The target is the CpmJ protein from Enterobacteriaceae.

Target sequence: MLTAALLSFPALSLASTRIHINQGLNSIDLNGDGVPDAVFFAIYDNNTSHPSETLSIFIRQKNTWFIVPVPDDDGFTWTDLKLSASALRVGGIELHRYKGQVYLVRAVKYAGSDGSGDFTDKLRVKFSRFRLEESNSDPGTSVFFWAPAGVYLTARAVDDVDEAFKTINMEEFR

Starting minibinder sequence: SAREEAIKKAEKRISEAFRESKKEGLTKEEFRERAEEVLARAREEDGVPINETRKTLKIGLLMWD

Predicted starting complex, target first:
């Protein structure tokens, strides 16, 4: 009597890798062209107990640096959304590498249409994912821009978006 | 400090305006108008720096969507 052999495979991970950002200059190839670009992490010190964190993002092309604006006319510097009265982050930003591509992910606590939530309440988090792109579009449009690359809403409510980032799933973006 | 307490107070009032505006069925722009009035008072009466009020407004607007 011959027993059939069992086939087993290693489990495959679908997780993204968070890119660690040091204070100051970080040299990262953001657009896959083999040329290091720049992410600058800086503190906005407003003389409170809870200063804000910022990221400014620059593409290097042909020995010139270009700043990438924040989407929706929201300036040129990404900032966290930390209440100055507490350490709670109601919004946050991470860079992730997933399937060979760099993404910027923004998390914001989501109050829904019923308006029942306080900024400090446990709320579900909306993740918005962005991909860096280059376009030769109409005048007045930035050549380097963050293109929408999906959104999703977490199943669980959290106090601080850092808790939501611990369980982020890049397969959920639509 | 008195300044930090004024910032905390402004954040609480914006959170209240957000909740009330959602319950009333206001548009995002109607909430913005109310929030700007609250924050103008925080600057004028309590000395909250303008950049702190801009930050607080940004929080409310991003959470609105």
């Amino acid at each position: 009597m011959l027993t059939a052999a069992l086939l087993s495979f290693p489990a495959l991970s679908l997780a993204s890798t968070r890119i660690h950002i040091n204070q100051g200059l970080n040299s990262i190839d953001l657009n896959g062209d083999g040329v290091p670009d720049a992410v600058f992490f800086a503190i906005y010190d407003n003389n409170t107990s809870h200063p804000s964190e910022t990221l400014s993002i620059f593409i290097r092309q042909k020995n010139t640096w270009f700043i990438v604006p924040v989407p929706d006319d929201d300036g040129f510097t990404w900032t966290d959304l930390k209440l100055s009265a507490s350490a709670l982050r109601v919004g946050g930003i991470e860079l992730h590498r997933y399937k060979g591509q760099v993404y910027l992910v923004r998390a914001v606590k989501y109050a829904g249409s019923d308006g029942s939530g306080d900024f400090t309440d446990k709320l579900r988090v909306k993740f918005s994912r962005f991909r860096l792109e280059e376009s030769n579009s109409d005048p007045g449009t930035s050549v380097f821009f963050w293109a929408p690359a999906g959104v999703y809403l977490t199943a669980r409510a959290v106090d601080d978006v850092d808790e939501a980032f611990k369980t982020i799933n890049m397969e959920e973006f639509r | 400090s008195a300044r930090e307490e004024a910032i905390k107070k402004a954040e609480k009032r914006i959170s209240e305006a957000f909740r009330e505006s959602k319950k009333e069925g206001l548009t995002k722009e109607e909430f913005r108008e109310r929030a700007e009035e609250v924050l103008a008072r925080a600057r004028e009466e309590d000395g909250v720096p303008i950049n702190e009020t801009r930050k607080t407004l940004k929080i409310g607007l991003l959470m609105w969507d």

None of these binders has been made or tested, so all structures and effects on binding are predictions.

The first candidate mutates the binder's glutamate 4 to tyrosine, phenylalanine 18 to tyrosine and lysine 55 to serine. On the target, Glu4 touches Thr48 and Ser49, Phe18 rests against Ala111 and Phe119, and Lys55 hydrogen-bonds to Ser52, Ser84 and the Lys82 backbone. Predicted binding decreases, so the starting design remains the parent, the best design so far. No reliable pose emerges to show which mutation is responsible.

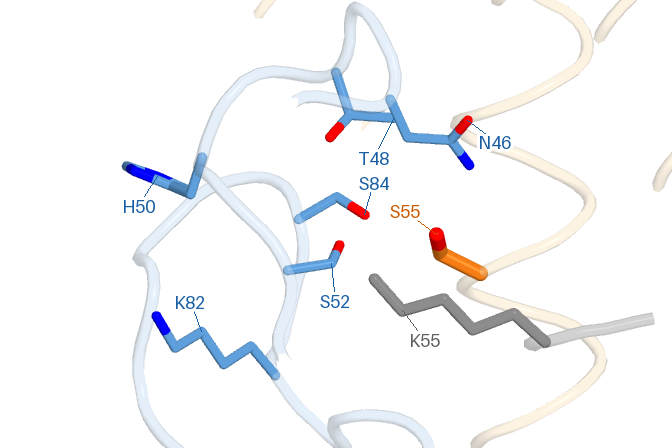
Lysine 55 to serine near target Ser52, Lys82 and Ser84, with the old side chain gray, the new one orange and target residues blue. In every panel, a dashed line is a polar contact in that particular model; a bond that most other predictions lack is treated as absent in the text.

The next candidate changes serine 15 to tyrosine and lysine 55 to tyrosine. Ser15 sits against target Phe119 and bonds to its backbone, while Lys55 reaches target Ser52, Lys82 and Ser84. This is predicted to be a far worse binder than the parent. It cannot be placed with confidence, perhaps because a bulky ring crowds one or both hydrogen-bonding sites.

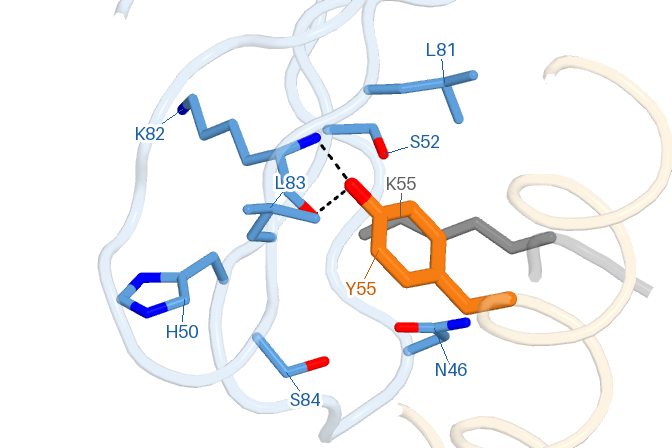
Lysine 55 to tyrosine, with target Ser52, Lys82 and Ser84.

Lysine 8 to isoleucine comes with glutamate 11 to asparagine, both in helix 1. Lys8 touches target Ala85; Glu11 lies against target Leu83 and bonds to the backbone of Ser84 and Ala85. The computed effect on binding is unfavorable. Ile8 keeps its contact, but Asn11 loses the backbone bonds, suggesting that it is too short to reach that loop.

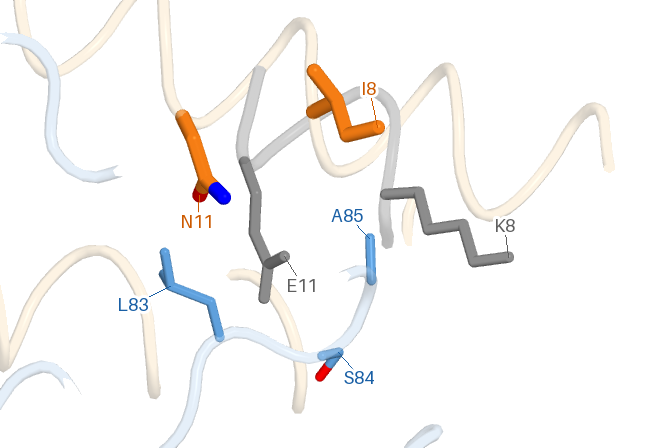
Glutamate 11 to asparagine and lysine 8 to isoleucine, with target Leu83, Ser84 and Ala85.

Another candidate combines glutamate 4 to arginine, phenylalanine 18 to leucine and asparagine 51 to aspartate. On the target, Glu4 meets Thr48 and Ser49, Phe18 meets Ala111 and Phe119, and Asn51 grazes Tyr44. Predicted binding increases, and this becomes the parent. Asp51 now hydrogen-bonds to target Tyr44, and binder Met63 gains a backbone bond to target Ala111. These gains may outweigh the losses, as Arg4 only brushes target Ser49 and Leu18 keeps just Ala111, but no single mutation can be credited.

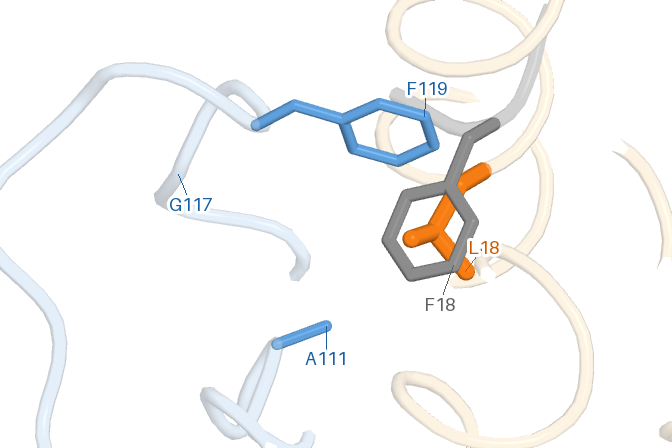
Phenylalanine 18 to leucine, with target Ala111, Gly117 and Phe119.

Leucine 62 to isoleucine alters a helix 3 residue lying against target Leu81 and Val108. The prediction is a worse binder. Ile62 keeps both partners, but binder Met63 loses its backbone bond and binder Lys22 leaves target Gly112. Branching nearer the backbone may nudge the helix in this parent.

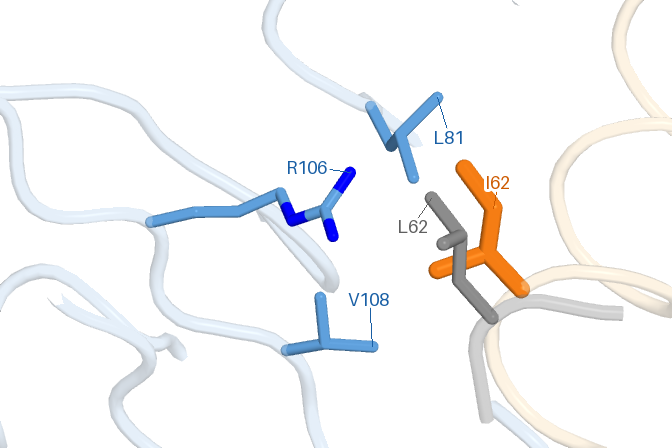
Leucine 62 to isoleucine, with target Leu81, Arg106 and Val108.

Isoleucine 59 to leucine changes the residue facing the target's hydrophobic Leu81, Val90 and Phe119. The call on modelled binding is unfavorable. Leu59 touches the same residues, so the contacts explain little, though the patch may prefer a beta-branched side chain.

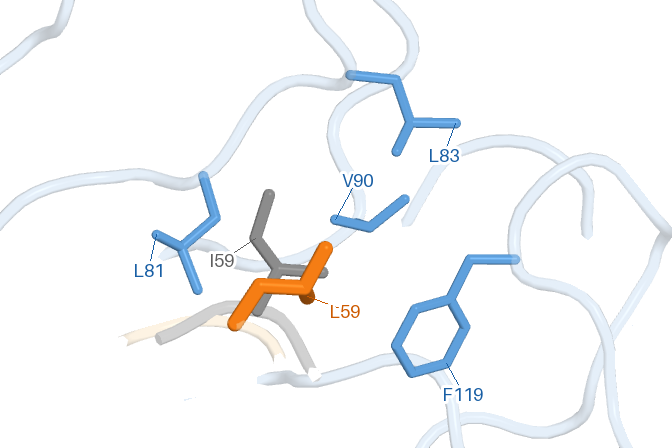
Isoleucine 59 to leucine, with target Leu81, Leu83, Val90 and Phe119.

Lysine 55 to asparagine is paired with lysine 58 to methionine. Lys55 bonds to target Ser84 and the Lys82 backbone; Lys58 forms a salt bridge with target Asp74, bonds to Thr79 and leans on Leu81. Predicted binding rises, and both mutations pass into the new parent. Asn55 preserves the hydrogen bonds, Met58 keeps only Leu81, and binder Arg4 and Ile7 settle against the target loop at Ala85. The salt bridge appears dispensable, and the neutral pair may let the binder seat better.

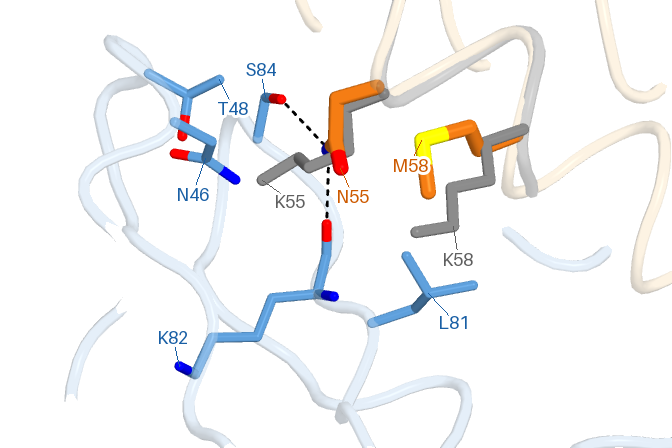
Lysine 55 to asparagine and lysine 58 to methionine near target Leu81, Lys82 and Ser84, with the old binder laid onto the new pose.

Next come lysine 22 to glutamine, aspartate 51 to glutamate and glutamate 52 to aspartate. On the target, Lys22 now meets Ser113 through Gly115, Asp51 bonds to Asn47, and Glu52 touches Thr48 and bonds to Ser49 and Ser84. The candidate is expected to bind worse. Gln22 has no lasting contact, Glu51 loses its hydrogen bond, and Asp52 retains only Ser84. Side-chain length plausibly matters along these loops, even where charge is conserved.

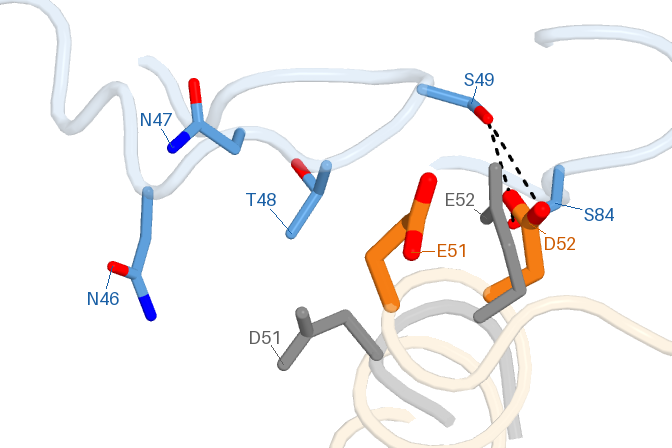
Glutamate 52 to aspartate and aspartate 51 to glutamate, with target Asn47, Thr48, Ser49 and Ser84.

Glutamate 11 to lysine reverses the charge that faces the backbone of target Ser84 and Ala85. The predicted change in binding is a large decrease. The pose shifts, with Lys11 touching target Ala85 and Phe119 and bonding to Ser86. A carboxylate can accept hydrogen bonds from backbone amides and lysine cannot, which likely explains the loss.

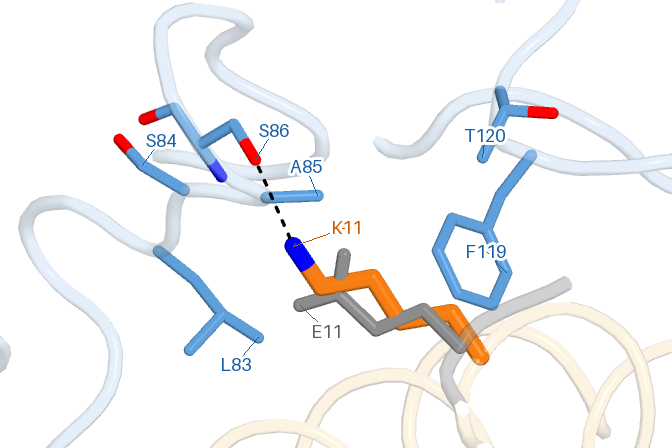
Glutamate 11 to lysine, with target Ser84, Ala85, Ser86 and Phe119.

Glutamate 11 to leucine replaces the same residue, which also rests against target Leu83. This is modelled as a much worse binder. No dependable pose is found, and hydrophobic contact seems unable to substitute for glutamate's hydrogen bonds.

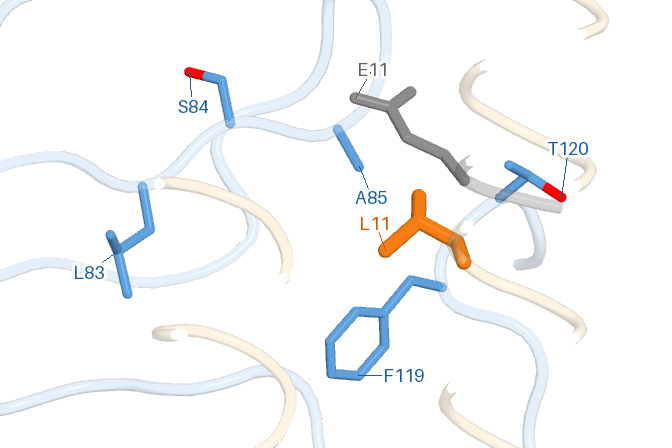
Glutamate 11 to leucine, with target Leu83, Ser84 and Ala85.

Glutamate 52 to tryptophan accompanies isoleucine 59 to arginine. Glu52 engages target Thr48, Ser49 and Ser84, while Ile59 nestles among target Leu81, Leu83, Val90 and Phe119. The computed effect on binding is strongly unfavorable. The binder's placement is uncertain; either burying a charge or forcing a large ring into a polar site could be the cause.

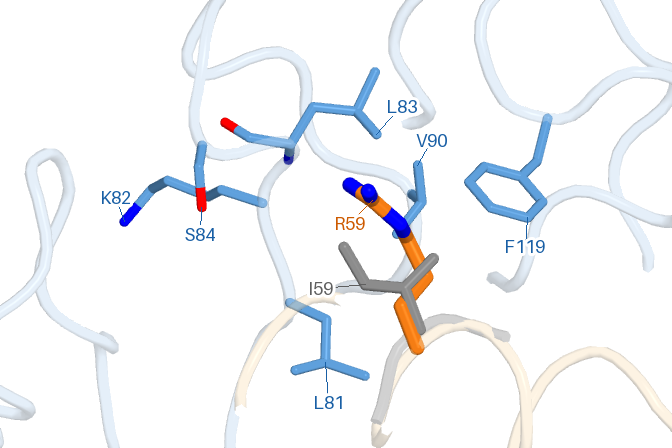
Isoleucine 59 to arginine, laid onto the parent's pose, with target Leu81, Leu83, Val90 and Phe119.

The following candidate carries lysine 8 to valine and serine 15 to isoleucine. Lys8 skims target Ala85, and Ser15 bonds to target Asp118 and the Phe119 backbone. Predicted binding falls sharply. Val8 stays peripheral, while Ile15 touches serine's partners without hydrogen bonding, making the missing hydroxyl the likelier cause.

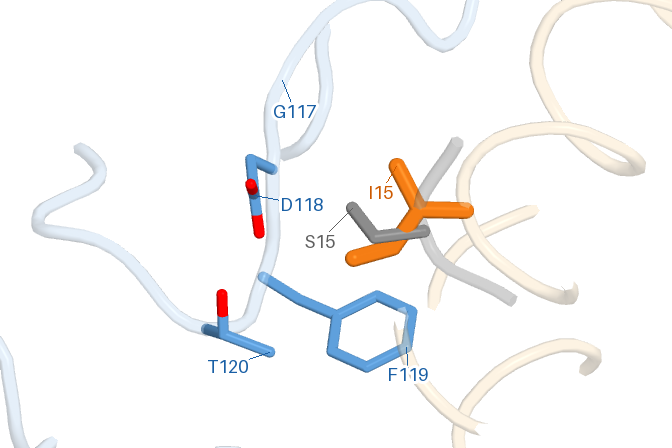
Serine 15 to isoleucine, with target Asp118 and Phe119.

Methionine 63 to isoleucine changes a residue touching target Val90, Val108, Lys109 and Phe119. The prediction is a better binder, which becomes the parent. Ile63 keeps only Lys109 and Phe119, so contacts do not explain the gain. A less flexible side chain may cost less to hold in place.

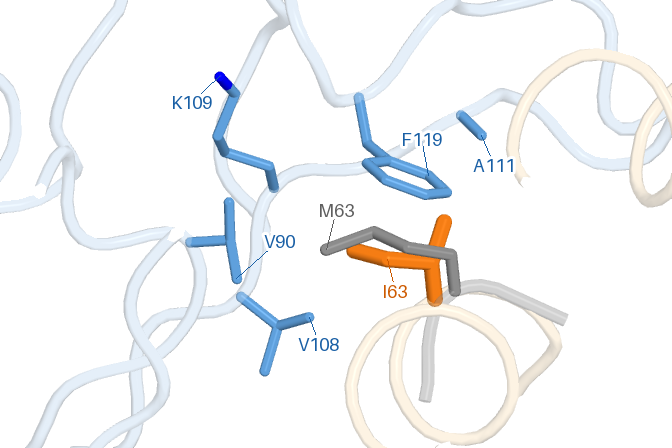
Methionine 63 to isoleucine, with target Val90, Val108, Lys109 and Phe119.

Isoleucine 14 to alanine is tried with aspartate 51 to asparagine. Ile14 rests on target Phe119, and Asp51 bonds to target Asn47. The call on predicted binding is unfavorable. Ala14 makes no consistent contact, Asn51 bonds to the Asn47 backbone, and binder Ile63 loses target Lys109. Thinner packing around Phe119 may be responsible, although the mutations are not separated.

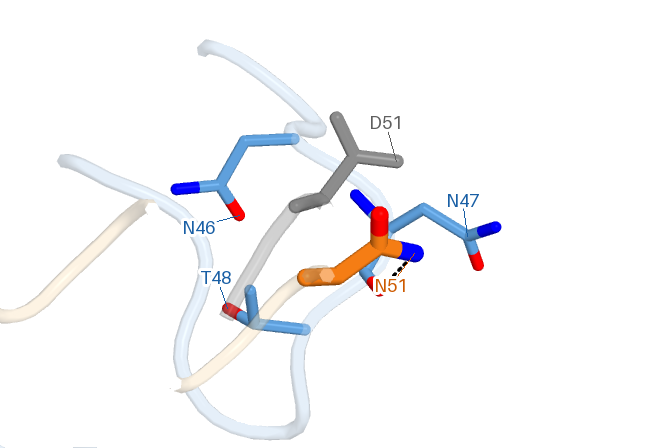
Aspartate 51 to asparagine, with target Asn46, Asn47 and Thr48.

Serine 15 to tryptophan joins glycine 60 to tryptophan. Ser15 bonds to target Asp118 and Phe119, and Gly60 just reaches that phenylalanine. Computed binding shows a large decrease. There is no convincing pose, plausibly because the space around Phe119 cannot hold such large rings.

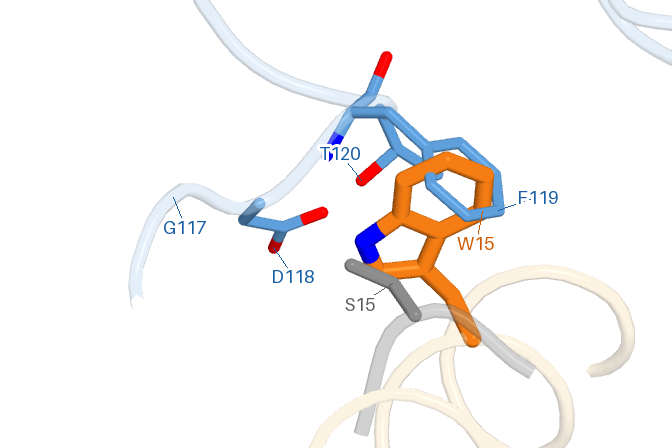
Serine 15 to tryptophan, laid onto the parent's pose, with target Asp118 and Phe119.

A helix 1 candidate mutates lysine 12 to leucine, isoleucine 14 to proline and leucine 18 to phenylalanine. Lys12 forms a salt bridge with target Asp118, Ile14 touches target Phe119, and Leu18 touches target Gly115. It is expected to be a far worse binder. No pose is trustworthy; proline may break the helix, and the lost salt bridge could add to the cost.

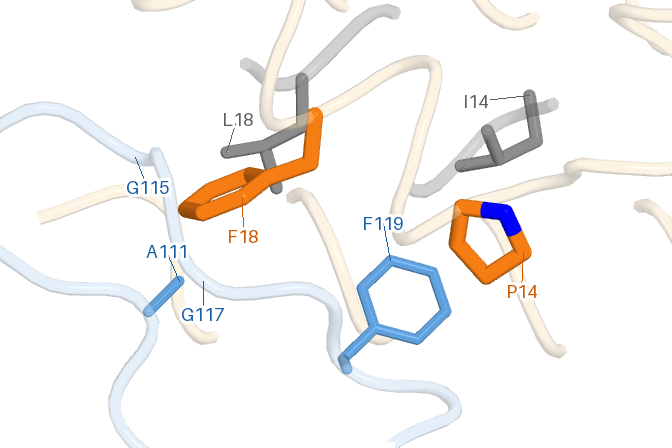
Leucine 18 to phenylalanine and isoleucine 14 to proline, laid onto the parent's pose, with target Ala111, Gly115 and Phe119.

Arginine 19 to glutamine is combined with leucine 62 to isoleucine. Arg19 lies along target Gly115 and Ser116, and Leu62 against target Leu81 and Val108. The modelled effect on binding is roughly neutral, and the parent stays. Gln19 bonds to the backbone of target Ser116 and Gly117, while Ile62 keeps leucine's partners. The new bonds may offset the earlier cost of Ile62, or this parent may tolerate it better.

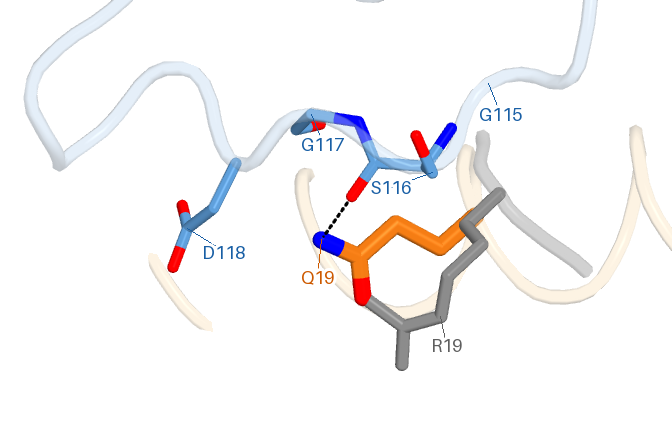
Arginine 19 to glutamine, with target Gly115, Ser116 and Gly117.

Isoleucine 14 to valine and isoleucine 59 to valine shorten residues that both touch target Phe119, with Ile59 also reaching target Leu81, Leu83 and Val90. Predicted binding is about unchanged, and the parent is kept. Both valines still meet Phe119, as binder Leu18 now does, though Val59 gives up the target leucines. Retaining beta-branched side chains around Phe119 may be enough.

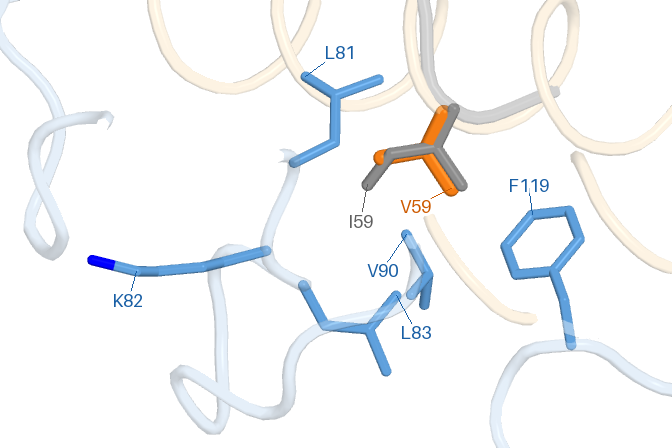
Isoleucine 59 to valine, with target Leu81, Leu83, Val90 and Phe119.

The best design overall is the candidate that introduces methionine 63 to isoleucine, inheriting Arg4, Leu18, Asp51, Asn55 and Met58. It is predicted to bind far better than the start, with a confidently modelled interface.

Final sequence: SARREAIKKAEKRISEALRESKKEGLTKEEFRERAEEVLARAREEDGVPIDETRNTLMIGLLIWD

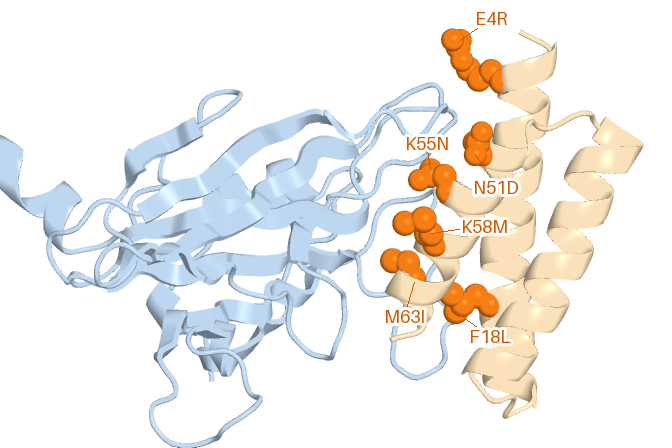
The final complex, with the target pale blue, the binder pale orange and side chains that differ from the start as orange spheres.

The predictions favor a binder that covers target Phe119 and the neighboring Leu81, Leu83, Val90 and Val108 with medium-sized hydrophobic side chains. In the binder, that means isoleucine or valine at 14 and 59, leucine at 62 and isoleucine at 63. Methionine at 58 is favored together with asparagine at 55, which keeps the hydrogen bonds to target Lys82 and Ser84.

Around that patch, they favor polar residues matched to the target's loops. Binder Glu11 has the clearest support, bonding to the backbone of target Ser84 and Ala85. Evidence from combined mutations also favors small, hydrogen-bonding Ser15 beside target Asp118 and Phe119, Asp51 and Glu52 along target Asn47 to Ser49, and lysines at 12 and 22 facing the target loop from Asp114 to Asp118.

The predictions argue against replacing the binder's Glu11 or putting leucine at 59. Less directly, they disfavor bulky residues at 15, 52, 55 or 60, a charge at 59, and alanine or proline at 14.